User: What chemical problem does a helical minibinder face on the Thoeris anti-defense 2-like domain-containing protein?
Target: MDFGKAIEALKQMKKVARKGWNGKGMFVYYVPANSYPTVTEVAKKEFGEVAHYNPYFAIKTVSGTISTWVPSVGDCLAEDWEVVA
Starting binder: SRMERLIEALRRAAREYERARSEGERMRAVRRLAEALAEIYELKPDGEFLHAVAMEMGLSERERRALFRMIEELRQ

Co-folded model of the target and the binder:
Amino acid sequence: MDFGKAIEALKQMKKVARKGWNGKGMFVYYVPANSYPTVTEVAKKEFGEVAHYNPYFAIKTVSGTISTWVPSVGDCLAEDWEVVA
Amino acid sequence: SRMERLIEALRRAAREYERARSEGERMRAVRRLAEALAEIYELKPDGEFLHAVAMEMGLSERERRALFRMIEELRQ
């Protein structure tokens, strides 16, 4: 499926990946808005005891960690998107 | 409460990381961060909180990998 369909699937709380990632266990998913305690002095001074996070897309990386996902131009033009389990 | 003490432990580890003058000191702070986060995760599993902490602290990619590895080791 194309990028537009991948974005619609993400908004439906589905996981998506590119077929070209070749089963490396990577996928993109939607993270809803949430609130967490501040940890650093900068954050505590700026936000107080709790920081409020807007929703974002996250990616499970090849190393198994979580990162904020920003699509590349190649991701936007790709047609090898798929919903994964 | 236990959660309040663990949040304070996170804040202490963050201060140690901020004040670190060597890679050794930074990695010791990351270890203490992992210890607190592993206990927090056991009380309230939330992988997005772990990511938020790493992002707020500005951990390098290498330090993030070490953090998550340490958390996983501590949970076993």
């Amino acid at each position: 499926m194309d990028f537009g369909k991948a974005i619609e699937a993400l908004k439906q709380m589905k996981k998506v990946a590119r077929k070209g990632w070749n089963g490396k266990g990577m996928f993109v998913y939607y993270v809803p808005a949430n609130s967490y305690p501040t940890v650093t002095e900068v954050a505590k001074k700026e936000f107080g005891e709790v920081a409020h996070y807007n929703p974002y897309f996250a990616i499970k990386t090849v190393s198994g960690t979580i990162s904020t996902w920003v699509p590349s131009v190649g991701d936007c033009l790709a047609e090898d998107w798929e919903v994964v389990a | 409460s236990r959660m309040e003490r663990l949040i304070e432990a996170l804040r202490r580890a963050a201060r140690e990381y901020e004040r670190a003058r060597s890679e050794g000191e930074r990695m010791r702070a990351v270890r203490r961060l992992a210890e607190a986060l592993a206990e927090i995760y056991e009380l309230k599993p939330d992988g997005e909180f772990l990511h938020a902490v790493a992002m707020e602290m500005g951990l390098s990619e290498r330090e993030r990998r070490a953090l998550f590895r340490m958390i996983e080791e501590l949970r076993q």

Advisor: It must cover a mixed surface without stranding polar groups. The target's strands present aromatic and aliphatic residues, including Y36, P37, Y53 and I66, among serines and threonines. Its T38–T40 loop offers backbone hydrogen-bonding groups, with charged E41, K44 and E49 nearby. All structures and outcomes here are unverified predictions, computed rather than measured.

User: With the starting binder as the reference, would swapping in the F49M variant improve it?

Advisor: No, a predicted setback. Binder F49, in helix 3, rests against target Y36 and P37, and with methionine the model finds no reliable pose. A flexible chain probably fits those rings less well than a flat aromatic does.

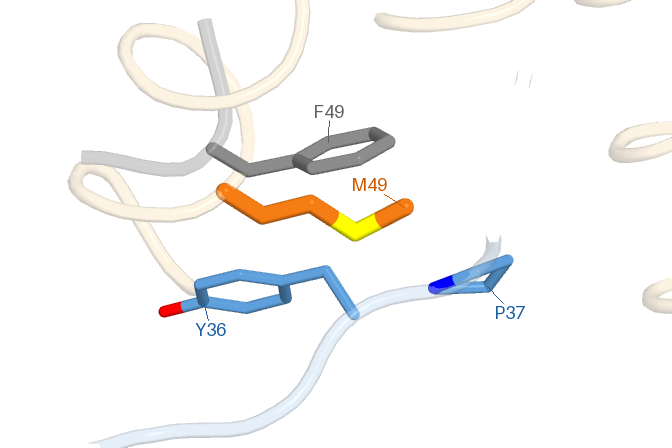
F49M beside target Y36 and P37, with the old side chain gray, the new one orange and target residues blue. Dashes in these pictures mark polar contacts in a single prediction; a bond that most other predictions lack is treated as absent in the text.

User: Would R11I hurt how the binder sticks?

Advisor: Yes, it is predicted to hurt badly. From helix 1, R11 hydrogen-bonds to the target's T38 backbone, touches V39 and forms a salt bridge with E49, despite the like charge of K44 nearby. Isoleucine can supply neither polar interaction, which may explain why the placement becomes uncertain.

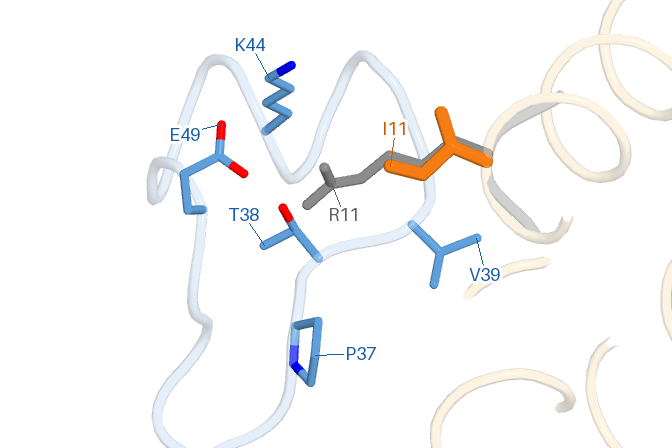
R11I laid onto the earlier pose, near target T38, V39, K44 and E49.

User: How does the E56L variant bind compared with the reference?

Advisor: Far more weakly, by prediction. E56, in helix 3, lies along target T38, V39, T40 and A43, hydrogen-bonding to the V39 and T40 backbone and the T40 hydroxyl. Leucine gives no dependable pose, plausibly because it cannot accept those bonds.

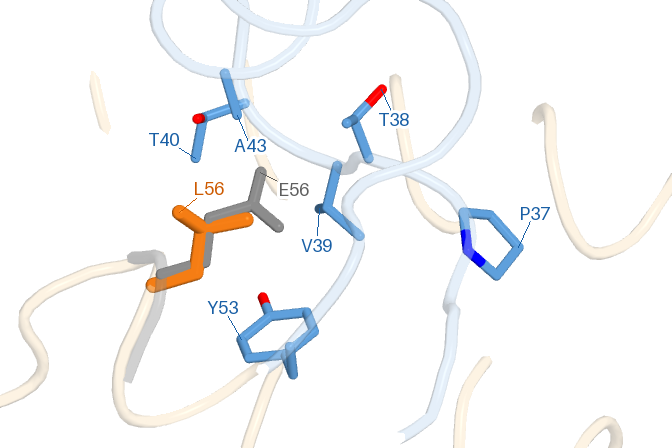
E56L laid onto the earlier pose, beside target T38, V39 and T40.

User: Is E48N/F49Y enhancing, neutral or detrimental for affinity?

Advisor: Enhancing, in the model, so this variant becomes the reference. In helix 3, N48 keeps the glutamate's hydrogen bond to target Y29 and contact with V31, without the charge. Y49 preserves the ring contacts with target Y36 and P37, and a backbone hydrogen bond to Y36 appears. Neither mutation can be credited separately.

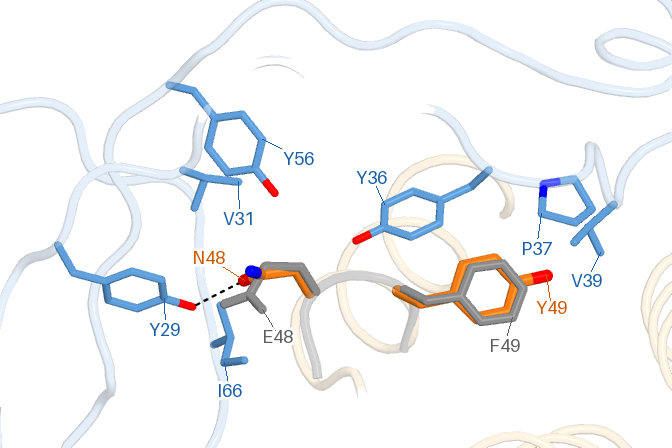
E48N/F49Y with target Y29, V31, Y36 and P37.

User: Is the effect of E56S/R64H positive, negative or null?

Advisor: Strongly negative, as predicted, with no convincing pose. Serine is probably too short to replace glutamate at the target loop. R64, in helix 4, only grazes target T65 and I66, so I suspect position 56, though histidine may contribute.

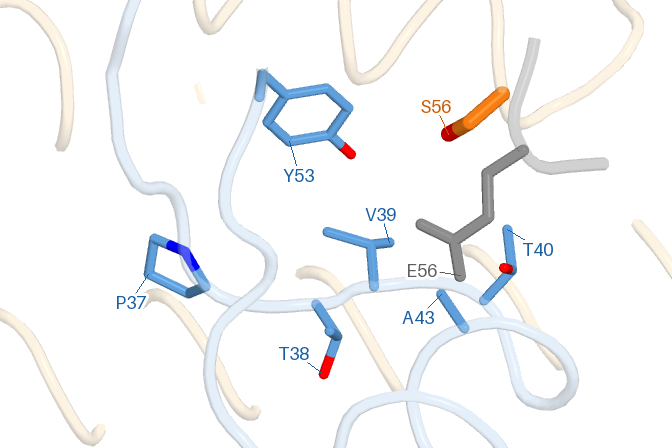
E56S beside target T38, V39 and T40.

User: Would G47K/E56M improve on the reference?

Advisor: No, a large predicted setback, and the binder's placement is unresolved. Methionine has glutamate's reach but lacks its carboxylate for the target loop. Lysine also adds bulk and charge in helix 3, where G47 just brushes target I66, so the blame cannot be divided.

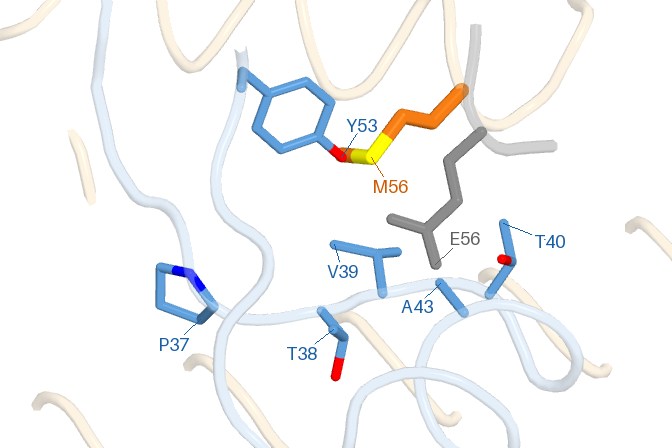
E56M beside target V39, T40 and A43.

User: Would H51Q/R64V hurt binding?

Advisor: Yes, it is expected to. H51, in helix 3, touches target Y56, I66 and S67 and hydrogen-bonds to T68 and the I66 backbone. Glutamine retains only the I66 interactions. V64 settles against target T65, but binder Y49 loses its backbone bond to target Y36. Shrinking the histidine's footprint is a plausible cost.

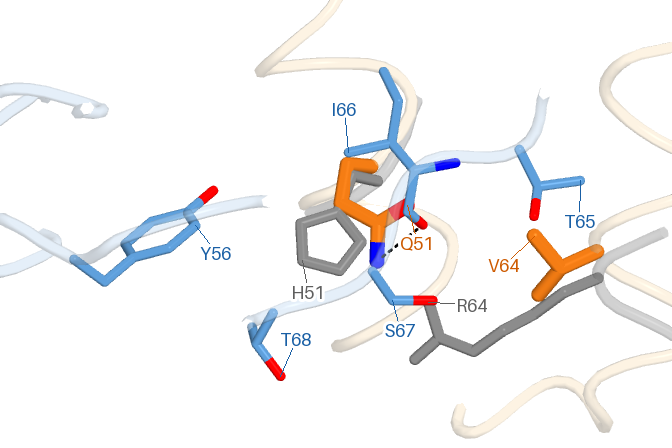
H51Q/R64V with target Y56, T65, I66, S67 and T68.

User: How does the E56T variant compare?

Advisor: It is predicted to bind far more weakly, without a trustworthy pose. Threonine can hydrogen-bond, but it is short, uncharged and branched near the backbone. Polarity alone seems insufficient opposite the target's V39 and T40.

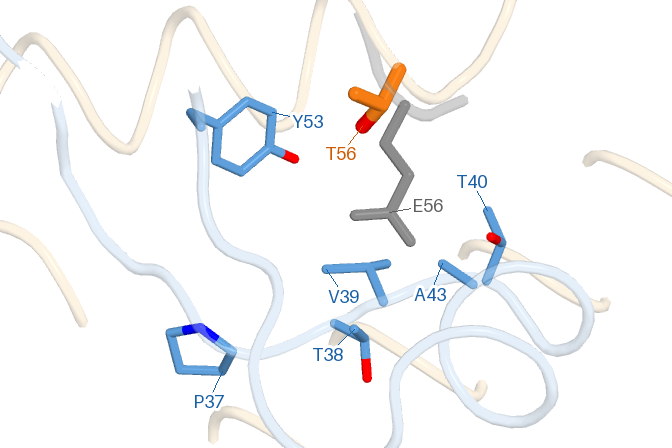
E56T laid onto the earlier pose, near target V39 and T40.

User: How would you classify H51Y?

Advisor: Detrimental to predicted affinity. Tyrosine lies against target I66, S67 and T68 and bonds to the T68 backbone, but gives up histidine's Y56 contact and I66 backbone bond. Binder R11 also loses a hydrogen bond to target T38, suggesting that the larger ring shifts the fit.

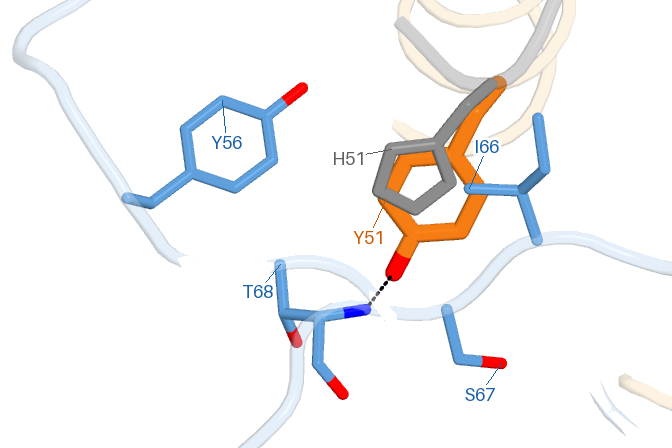
H51Y among target Y56, I66, S67 and T68.

User: Is the effect of R65I positive, negative or null?

Advisor: Positive, by prediction, and the reference now includes it. In helix 4, the arginine only skims target S63 and T65, whereas isoleucine nestles against both. A compact hydrophobic group may suit the threonine's methyl better than a long, mobile, charged chain.

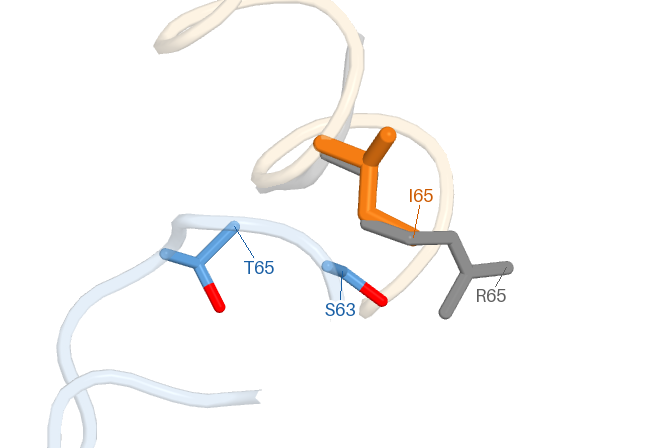
R65I beside target S63 and T65.

User: Would switching to A14T/G47D be an improvement?

Advisor: No, the model makes it a setback. In helix 1, T14 keeps alanine's contact with target V39 and adds a bond to its backbone. D47 meets target I66 more fully than glycine does, while binder A52 loses touch with target Y53. Placing a charge against isoleucine might outweigh the gains, but either mutation could be responsible.

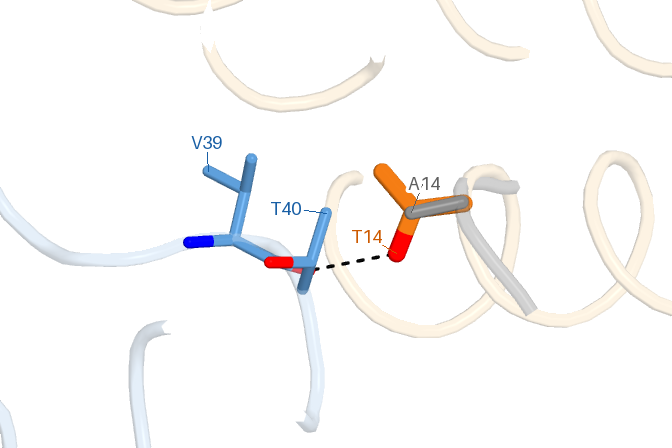
A14T near target V39 and T40.

User: Would E56D hurt?

Advisor: Yes, it is predicted to, though the pose survives. Aspartate still bonds to the target's V39 backbone and T40 side chain, but loses the T40 backbone bond and the T38 and A43 contacts. Binder R64 also loses a bond to the target's I66 backbone. The carboxylate appears useful, and glutamate's extra carbon probably positions it better.

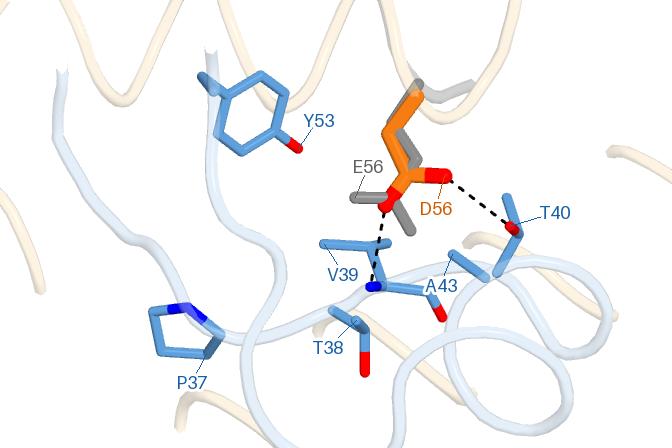
E56D beside target T38, V39, T40 and A43.

User: How does the D46P variant bind?

Advisor: Much more weakly than the reference, in the prediction, with no settled pose. D46, in the loop before helix 3, touches and hydrogen-bonds to target Y36. Proline removes that side-chain acceptor and restricts the backbone, and either could matter.

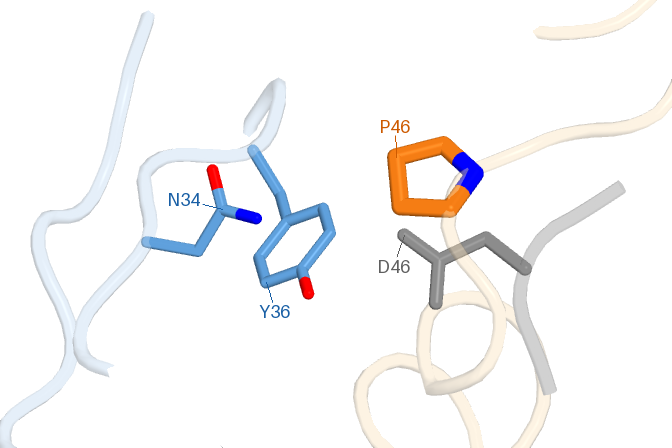
D46P near target N34 and Y36.

User: Is D46Y/G47I enhancing, neutral or detrimental?

Advisor: Highly detrimental to computed affinity. Bulky side chains replace both the aspartate that bonds to target Y36 and the glycine near I66. Crowding or loss of that bond could explain it, but without a credible pose I cannot tell which.

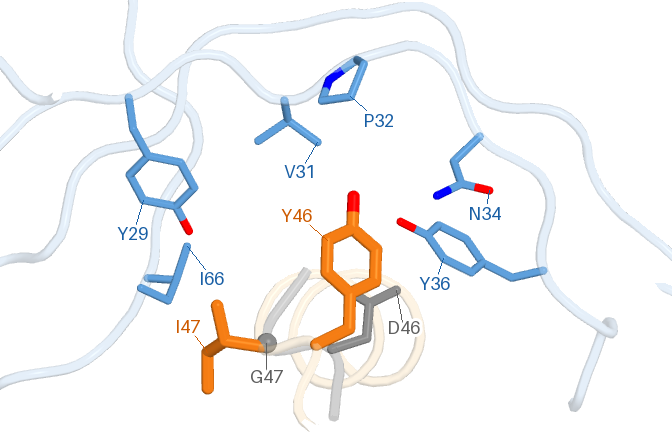
D46Y/G47I near target Y29, V31, Y36 and I66.

User: Which way does A52L move affinity?

Advisor: Its predicted effect is positive, and it joins the reference. Leucine, in helix 3, touches target Y36 and Y53 as alanine does, presumably filling the space more completely. Elsewhere, binder Y49 gains a bond to the target's P37 backbone and R11 leans against K44, while binder E8 nears the like-charged target E49. Binder N48 loses its bond to target Y29, and H51 its Y56 contact and I66 backbone bond.

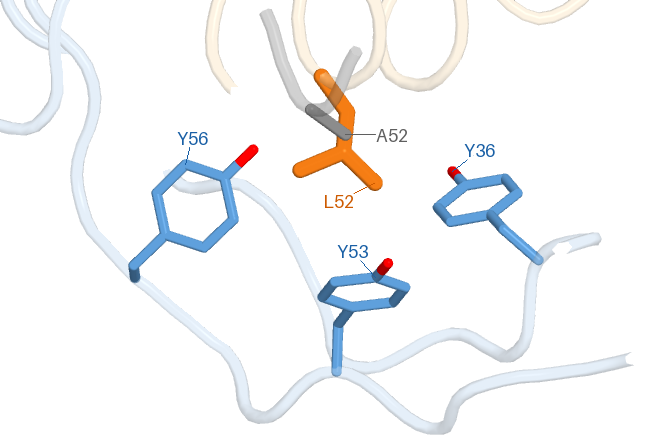
A52L with target Y36, Y53 and Y56.

User: Would the E18R variant make a better reference?

Advisor: No, a large predicted setback. E18, in helix 1, sits near the like-charged target E41, yet arginine there makes no lasting target contact. Binder R15 gains a salt bridge with E41, E56 moves from target Y53 to V39, and M55 leaves target S67. These shifts do not clearly explain the size of the loss.

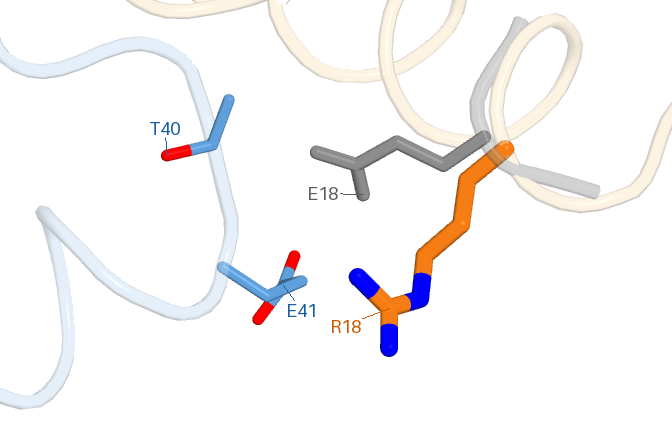
E18R near target T40 and E41.

User: Would R15Y/R64N hurt binding?

Advisor: No, it is predicted to help, and both mutations are kept. Y15, in helix 1, rests against target E41 as the arginine does. N64 stays against target T65 but loses arginine's bond to the I66 backbone, and binder I65 regains contact with T65. Snugger packing there may help, though neither mutation is isolated.

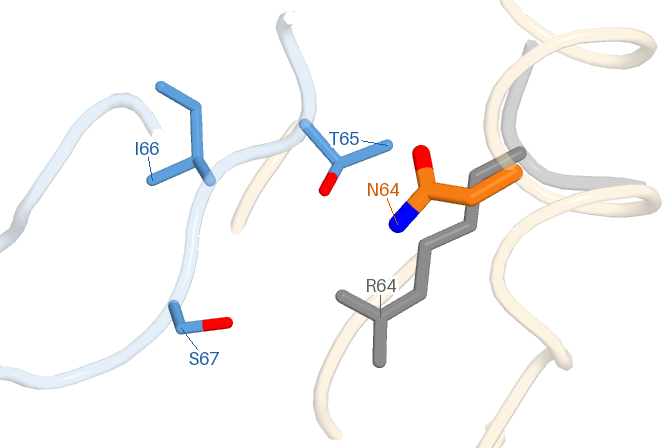
R64N beside target T65, I66 and S67.

User: How does the Y49A/H51T variant compare with the reference?

Advisor: It is expected to bind far more weakly, and its pose is uncertain. Alanine removes the ring that covers target Y36 and P37 and bonds to the P37 backbone. Threonine shortens the side chain touching target I66. Earlier single mutations at both positions also fare worse, so both may contribute.

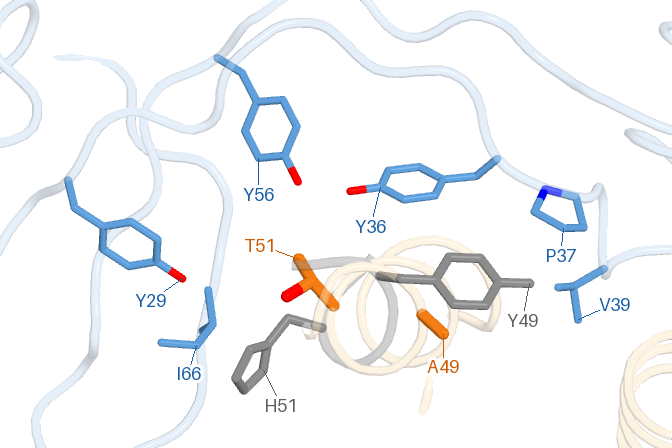
Y49A/H51T laid onto the earlier pose, near target Y36, P37 and I66.

User: Which design is best overall?

Advisor: The one carrying R15Y/E48N/F49Y/A52L/R64N/R65I, predicted to bind far better than the start, with a confidently modelled interface.
Final binder: SRMERLIEALRRAAYEYERARSEGERMRAVRRLAEALAEIYELKPDGNYLHLVAMEMGLSERENIALFRMIEELRQ

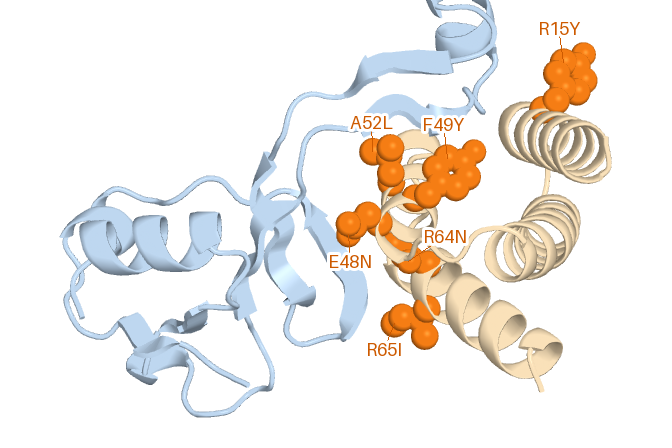
The final complex, with the target pale blue, the binder pale orange and side chains that differ from the start as orange spheres.

User: What does this target want from a binder?

Advisor: The predictions favor an aromatic ring at binder position 49 against target Y36 and P37, leucine at 52 against Y36 and Y53, and isoleucine at 65 against T65. Binder L10, A14 and V53 surround target V39. Y15, N48 and N64 are compatible, but are supported only as parts of paired mutations.

The favored polar groups are specific: arginine at 11 for target T38 and E49, aspartate at 46 for Y36, histidine at 51 beside I66, and glutamate at 56. That glutamate beats every replacement tried while it engages the target's T38–T40 loop. In the final model it bonds to target Y53 instead, so its exact partner is less certain.

The predictions argue against hydrophobic or shorter replacements at binder position 56, isoleucine at 11, proline at 46 and losing the ring at 49. Every variant replacing G47 fares worse, though always alongside another mutation. They also disfavor arginine at 18, even with the target's acidic E41 close by.